# Mutations in a minibinder against a YCII-related domain-containing protein

The target is a YCII-related domain-containing protein from Pseudomonadota.

Target sequence: MWRHDVKTVVILTLKTGASGEALARLSAQETEAVWQGFATGCVRAAYGLLEGAGAVLELETATAEEAARYVDSLPYVAQGLLDVRRCALKPFSGFAMLTK

Starting binder sequence: VRARLERRMRMLEYIDELANMSDAALARELGPLGDALSPKDRREAVRNLRAAMRKIVREAKRDVAEELAQ

Folding the sequences together gives this model.
């Protein structure tokens, strides 16, 4: 049984028609929420997309449900400004073929 | 643990660097998100982001110092 944290990659992309005013108004709160995730160890890395408006978060949480709750609570997500895709991950299985 | 604290400190150094960029440089760091904003909204976003980053650095450095003192 896996007893360590679950790794989840979250891809966040700006919805067509999202309000620029709302993005600007909530930007401080969004930044603070991402920092809070980083400070608690939940967020391991965050990146902006080079093409297209969006971000990628690497999360480590006890359960995939905890990762989903954190993401759903982000101000931009909660206000419907972003599309969200979550990819829960396991170790790359190809390495298993290298060890018998 | 100590590795988590060290990672947090490195991120704070990066955030502090961002907070000290010019308005123009910080707006460029927004990338495509910034391009999707009107000039007015972009200026507001930069203002809000800088303020948030400065608050984070100030408060988080205090929190880390308190953790190390325990």
């Amino acid at each position: 049984m896996w007893r360590h944290d679950v790794k989840t990659v979250v891809i966040l992309t700006l919805k067509t028609g999202a309000s620029g005013e709302a993005l600007a108004r909530l930007s401080a709160q969004e930044t603070e929420a991402v920092w809070q995730g980083f400070a608690t160890g939940c967020v391991r890395a965050a990146y902006g997309l080079l093409e297209g408006a969006g971000a990628v978060l690497e999360l480590e949480t006890a359960t995939a449900e905890e990762a989903a709750r954190y993401v759903d609570s982000l101000p931009y997500v909660a206000q419907g400004l972003l599309d969200v895709r979550r990819c829960a991950l396991k170790p790359f299985s190809g390495f298993a073929m290298l060890t018998k | 643990v100590r590795a988590r604290l060290e990672r947090r400190m490195r991120m704070l150094e990066y955030i502090d660097e961002l907070a000290n960029m010019s308005d123009a440089a910080l707006a460029r760091e927004l990338g495509p998100l910034g391009d999707a904003l009107s000039p007015k909204d972009r200026r507001e976003a930069v203002r809000n982001l800088r303020a948030a980053m400065r608050k984070i650095v100030r408060e988080a450095k205090r929190d880390v110092a308190e953790e190390l003192a325990q």

All structures and binding outcomes here are computational predictions, and none has been measured.

## Ala45 to Ser

The starting design is our first incumbent. Its Ala45, in helix 4, rests against target Ala24. With serine here, predicted affinity is essentially unchanged. Ser45 touches the same residue, and its hydroxyl appears to find no useful partner.

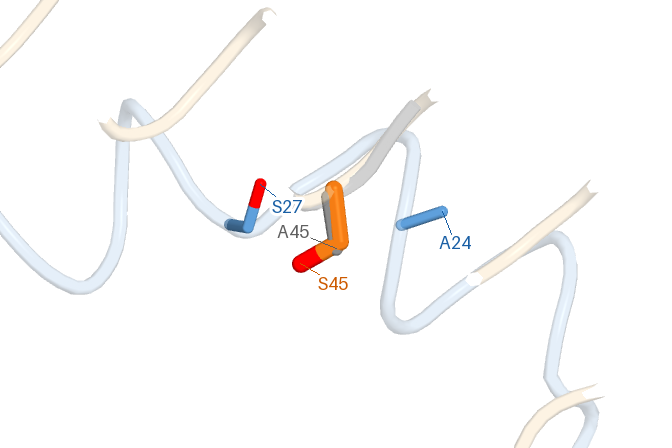
Ala45 to Ser, with the old side chain in gray, the new one in orange, and target Ala24 and Ser27 in blue. Throughout, dashed lines are the polar contacts of just the one model drawn; the text counts only contacts that most of the models share.

## Ile56 to Trp

Further along helix 4, Ile56 sits against Thr31, Glu32 and Trp35 on a target helix. Mutating it to tryptophan makes predicted binding far weaker. The mutant cannot be placed reliably on the target, so we can only suspect that the indole is too large for the space.

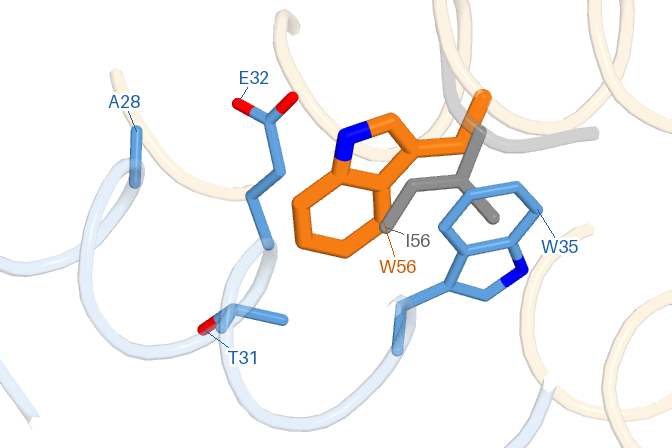
Ile56 to Trp, beside target Ala28, Thr31, Glu32 and Trp35.

## Lys55 to Ala

The neighboring binder residue, Lys55, forms a salt bridge with target Glu32. Trimming it to alanine is predicted to weaken binding. Ala55 makes no lasting contact, and binder Arg8 also loses touch with target Ala39. The missing charge pair is the simplest explanation.

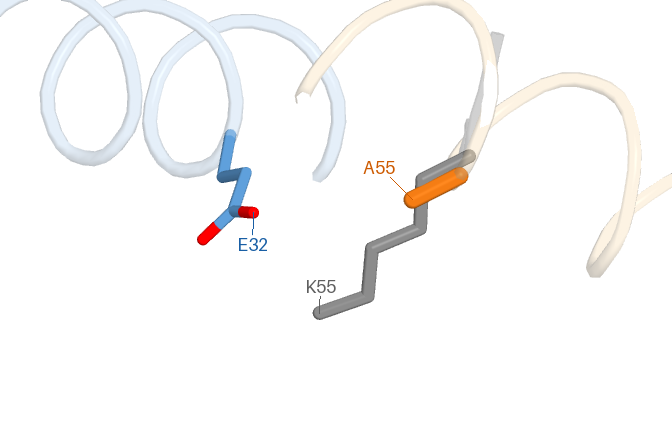
Lys55 to Ala, with target Glu32.

## Asp41 to Ala

Asp41, early in helix 4, lies against target Gly20 and Glu21 and hydrogen-bonds to the Glu21 backbone. With alanine, predicted affinity falls. Ala41 only grazes target Gly20 and Ala24, and the bridge from binder Lys55 to target Glu32 also disappears. Either lost polar interaction could contribute.

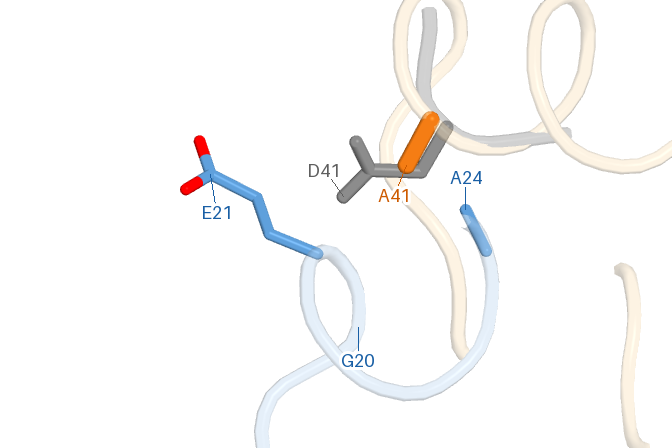
Asp41 to Ala, near target Gly20, Glu21 and Ala24.

## Lys55 to Tyr

This mutant puts tyrosine in place of Lys55, the partner of target Glu32. Predicted binding is weaker than the incumbent's. The ring finds no stable contact. Since a small and a large neutral residue both fall short, the positive charge is probably what matters.

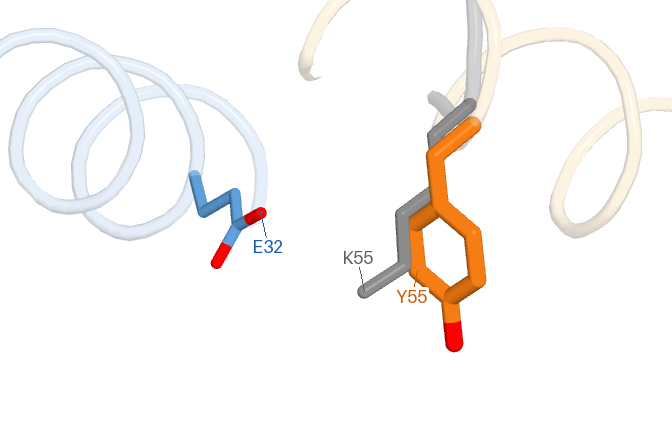
Lys55 to Tyr, with target Glu32.

## Glu44 to Pro

Glu44 in helix 4 leans on target Ala24. When it becomes proline, predicted affinity falls. Pro44 keeps that contact, and binder Ala45 even gains a backbone hydrogen bond to target Ser27, so the contacts do not explain the loss. Proline lacks an amide hydrogen and may disturb the helix.

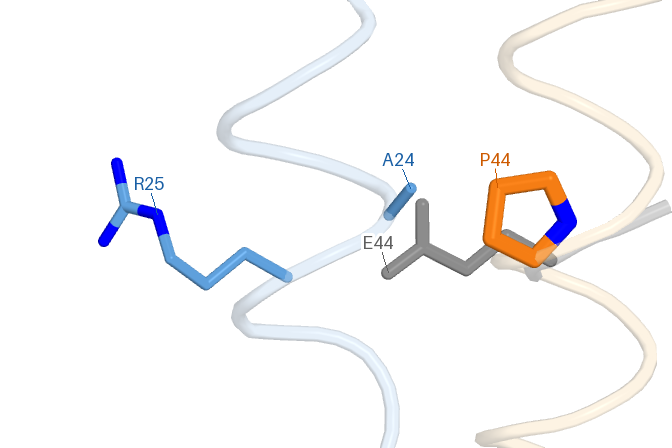
Glu44 to Pro, beside target Ala24 and Arg25.

## Ile56 to Tyr

Tyrosine now replaces Ile56, which contacts target Thr31, Glu32 and Trp35. Predicted affinity falls sharply, and no trustworthy bound arrangement emerges. As with tryptophan, a large aromatic ring seems a poor fit where a compact, branched side chain sat.

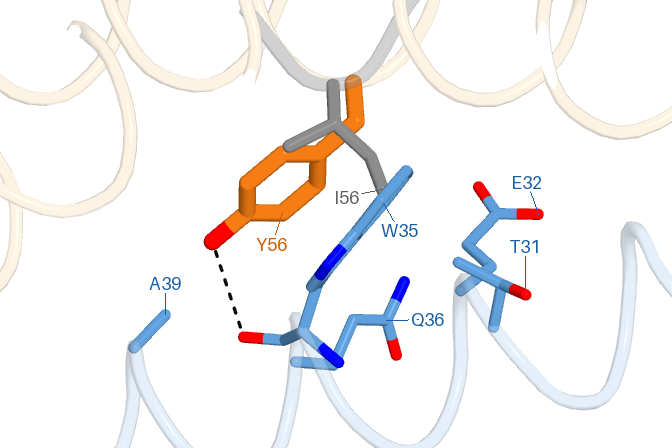
Ile56 to Tyr, with target Thr31, Glu32, Trp35, Gln36 and Ala39.

## Ala45 to Thr

Ala45, resting on target Ala24, becomes threonine. Predicted binding is stronger, and this mutant becomes the incumbent. Thr45 still touches only Ala24, while binder Ala52 loses its contact with target Thr31, so the contacts offer no clear reason. Since serine made no difference, the extra methyl group is a likelier cause than the hydroxyl, perhaps through a snugger fit.

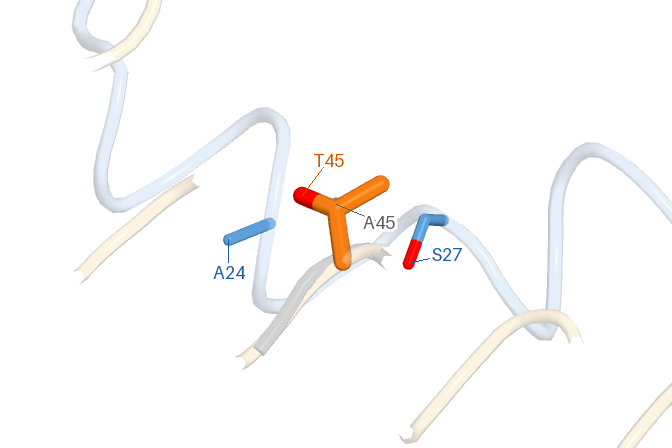
Ala45 to Thr, beside target Ala24 and Ser27.

## Ala52 to Trp

In the new incumbent, Ala52 of helix 4 touches only target Ala28. Tryptophan leaves predicted affinity about level and is not kept. Trp52 reaches target Ala28, Thr31, Glu32 and Trp35, with a hydrogen bond to Glu32. However, binder Ile56 loses target Glu32 and binder Ala60 loses target Trp35, so the gains and losses may cancel.

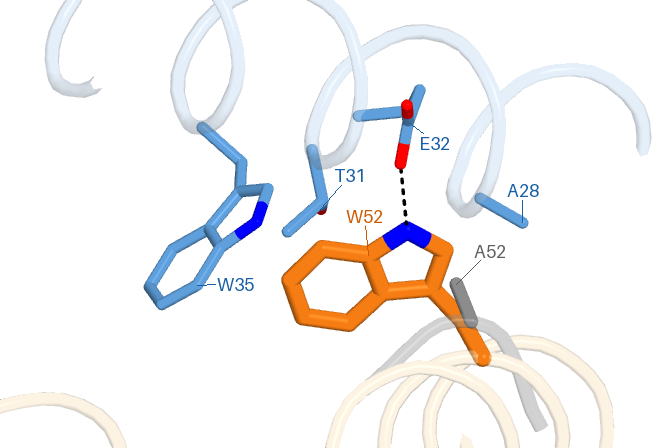
Ala52 to Trp, with target Ala28, Thr31, Glu32 and Trp35.

## Ile56 to Tyr, with Thr45 present

Ile56 still meets target Thr31, Glu32 and Trp35 when tyrosine is tried in this background. The mutation is predicted to weaken binding greatly. Tyr56 keeps only Trp35. Binder Met53 gains a contact with that tryptophan, but binder Met11 and Leu12 lose theirs, and the Lys55 salt bridge breaks. The bulky ring apparently disrupts packing well beyond its own position.

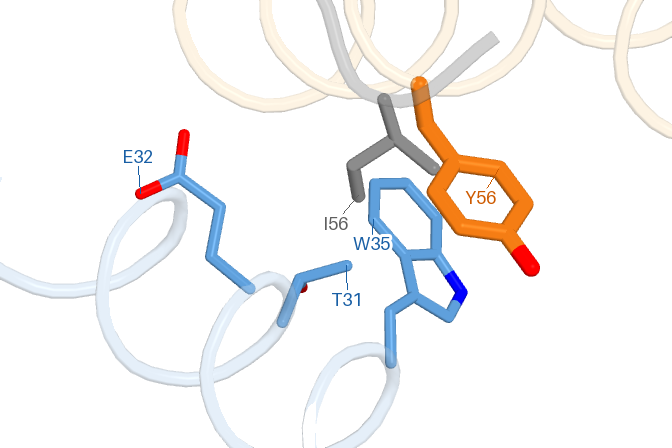
Ile56 to Tyr, beside target Thr31, Glu32 and Trp35.

## Asp41 to Pro

The incumbent's Asp41 touches target Gly20 and hydrogen-bonds to the backbone of target Glu21. With proline, predicted binding is much weaker, and the binder's placement becomes uncertain. Proline cannot make that hydrogen bond, but without reliable contacts the cause of so large a fall remains open.

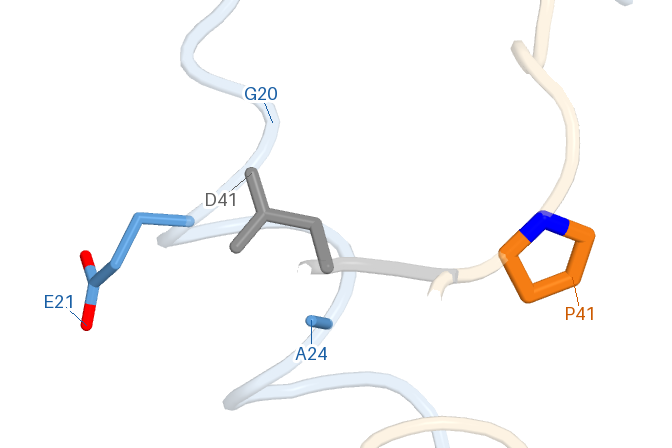
Asp41 to Pro, laid onto the earlier design's pose, with target Gly20, Glu21 and Ala24.

## Ala36 to Gln

Ala36 in helix 3 just brushes Leu14 on a target strand. Glutamine makes no appreciable difference to predicted binding, so the incumbent stays. Gln36 skims target Leu14 and Ala53, which suggests a peripheral position where extra length adds little.

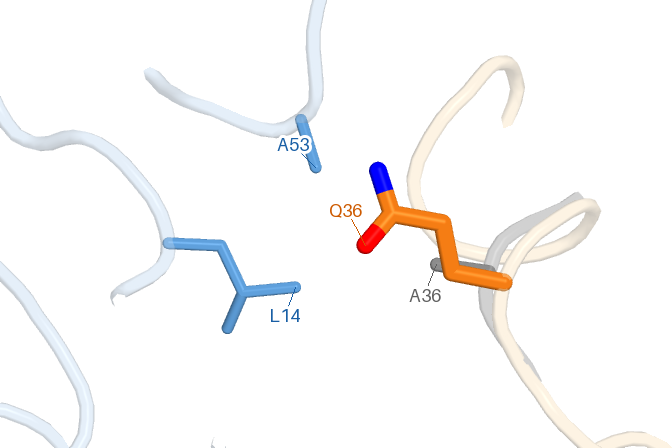
Ala36 to Gln, near target Leu14 and Ala53.

## Arg4 to Gln

Over in helix 1, Arg4 makes glancing contact with target Thr40 and Gly41. On mutation to glutamine, predicted affinity rises, and Gln4 joins Thr45 in the incumbent. Its contacts with target Phe38, Ala39, Gly41 and Arg44 are all faint. The benefit may be electrostatic, since it removes a positive charge near target Arg44, which already has binder Arg7 close by.

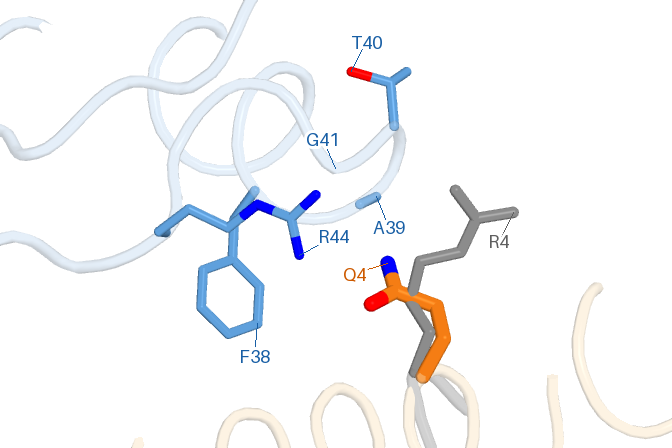
Arg4 to Gln, with target Phe38, Ala39, Thr40, Gly41 and Arg44.

## Asp41 to Pro, with Gln4 and Thr45 present

Proline again replaces Asp41, which still touches target Gly20 and bonds to the Glu21 backbone. This time predicted affinity holds about steady, and the incumbent keeps its aspartate. Pro41 rests on Gly20 without the hydrogen bond, so that bond is not always essential. Perhaps Gln4 makes the complex more tolerant, although the local contacts do not explain the contrast with the earlier proline mutant.

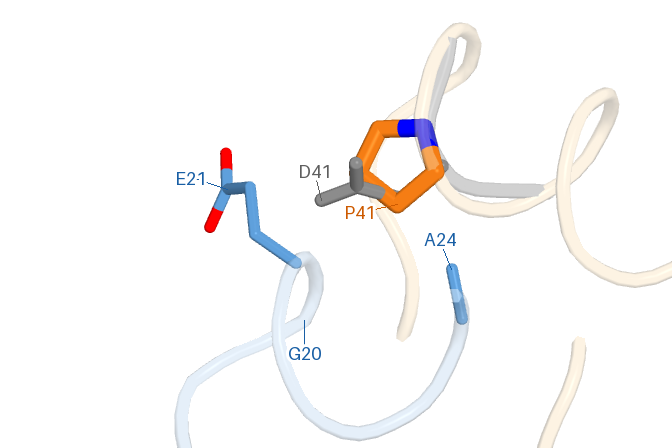
Asp41 to Pro, beside target Gly20, Glu21 and Ala24.

## Ala60 to Gly

Ala60 in helix 4 lies against target Trp35. Changing it to glycine is predicted to strengthen binding, and the mutation is carried forward. Gly60 has no persistent target contact, but binder Arg7 gains a hydrogen bond to the backbone of target Val43. Glycine usually destabilizes helices, yet here losing the methyl group may let the binder settle into a better position.

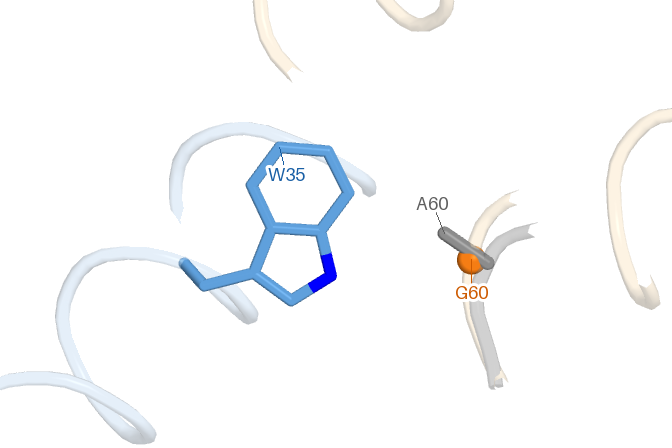
Ala60 to Gly, with target Trp35.

## Thr45 to Met

Thr45, in contact with target Ala24, becomes methionine. Predicted binding is comparable to the incumbent's, so threonine stays. Met45 spreads across target Leu23, Ala24 and Ser27. Both residues offer more nonpolar surface than alanine or serine, and methionine's wider reach may be offset by the cost of ordering a flexible chain.

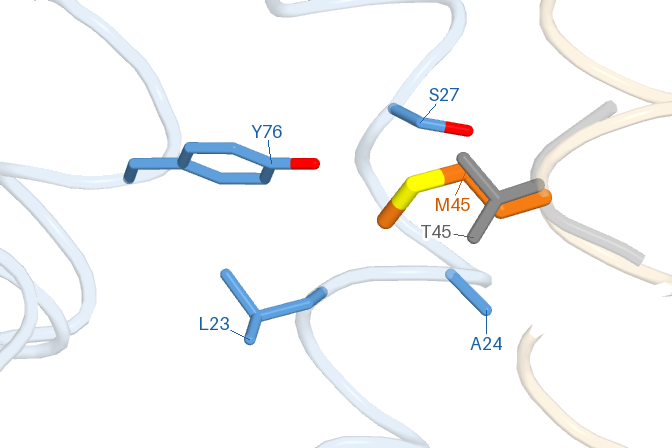
Thr45 to Met, with target Leu23, Ala24, Ser27 and Tyr76.

## Arg4 to Gln, Ala45 to Thr and Ala60 to Gly together

The best design of the series carries these three mutations. Its interface is modelled with confidence, and its predicted binding is far stronger than that of the starting design.

Final binder sequence: VRAQLERRMRMLEYIDELANMSDAALARELGPLGDALSPKDRRETVRNLRAAMRKIVREGKRDVAEELAQ

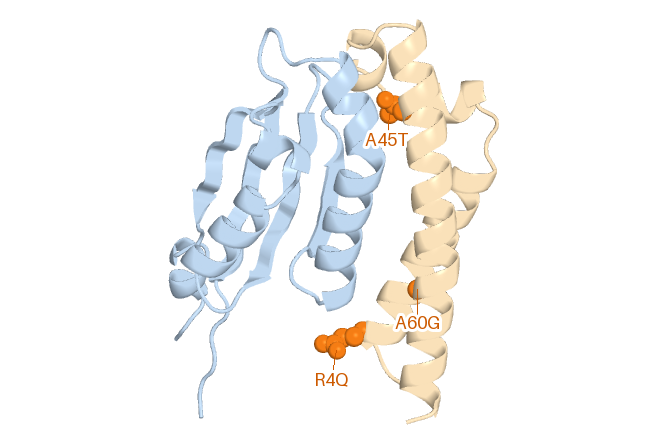
The whole final complex, with the target in pale blue, the binder in pale orange, and the side chains that differ from the start as orange spheres.

## What this target wants from a binder

The predictions favor a nonpolar cluster around target Trp35, supplied by binder Met11, Leu12, Ile15 and Ile56. Position 56 does best with the compact isoleucine, while tryptophan and tyrosine sharply lower predicted affinity. Next to it, they favor a positive charge at binder position 55, opposite target Glu32, over alanine or tyrosine.

Further along the same target helix, binder Asp41 and Asn48 hydrogen-bond to the backbone at Glu21 and Ala24. Aspartate is the safest choice at 41, as proline is tolerated in only one of two backgrounds. Binder position 45 favors threonine or methionine, and proline is best avoided at 44. Binder Pro32, Leu33 and Leu37 add nonpolar contacts, but like Asn48 and the nonpolar trio in helix 1, they are untested by mutation.

At the edges, the predictions prefer neutral glutamine to arginine at binder position 4, near target Arg44, and glycine to alanine at binder position 60. Simply reaching more of the target, as binder Trp52 and Gln36 do, brings no predicted gain.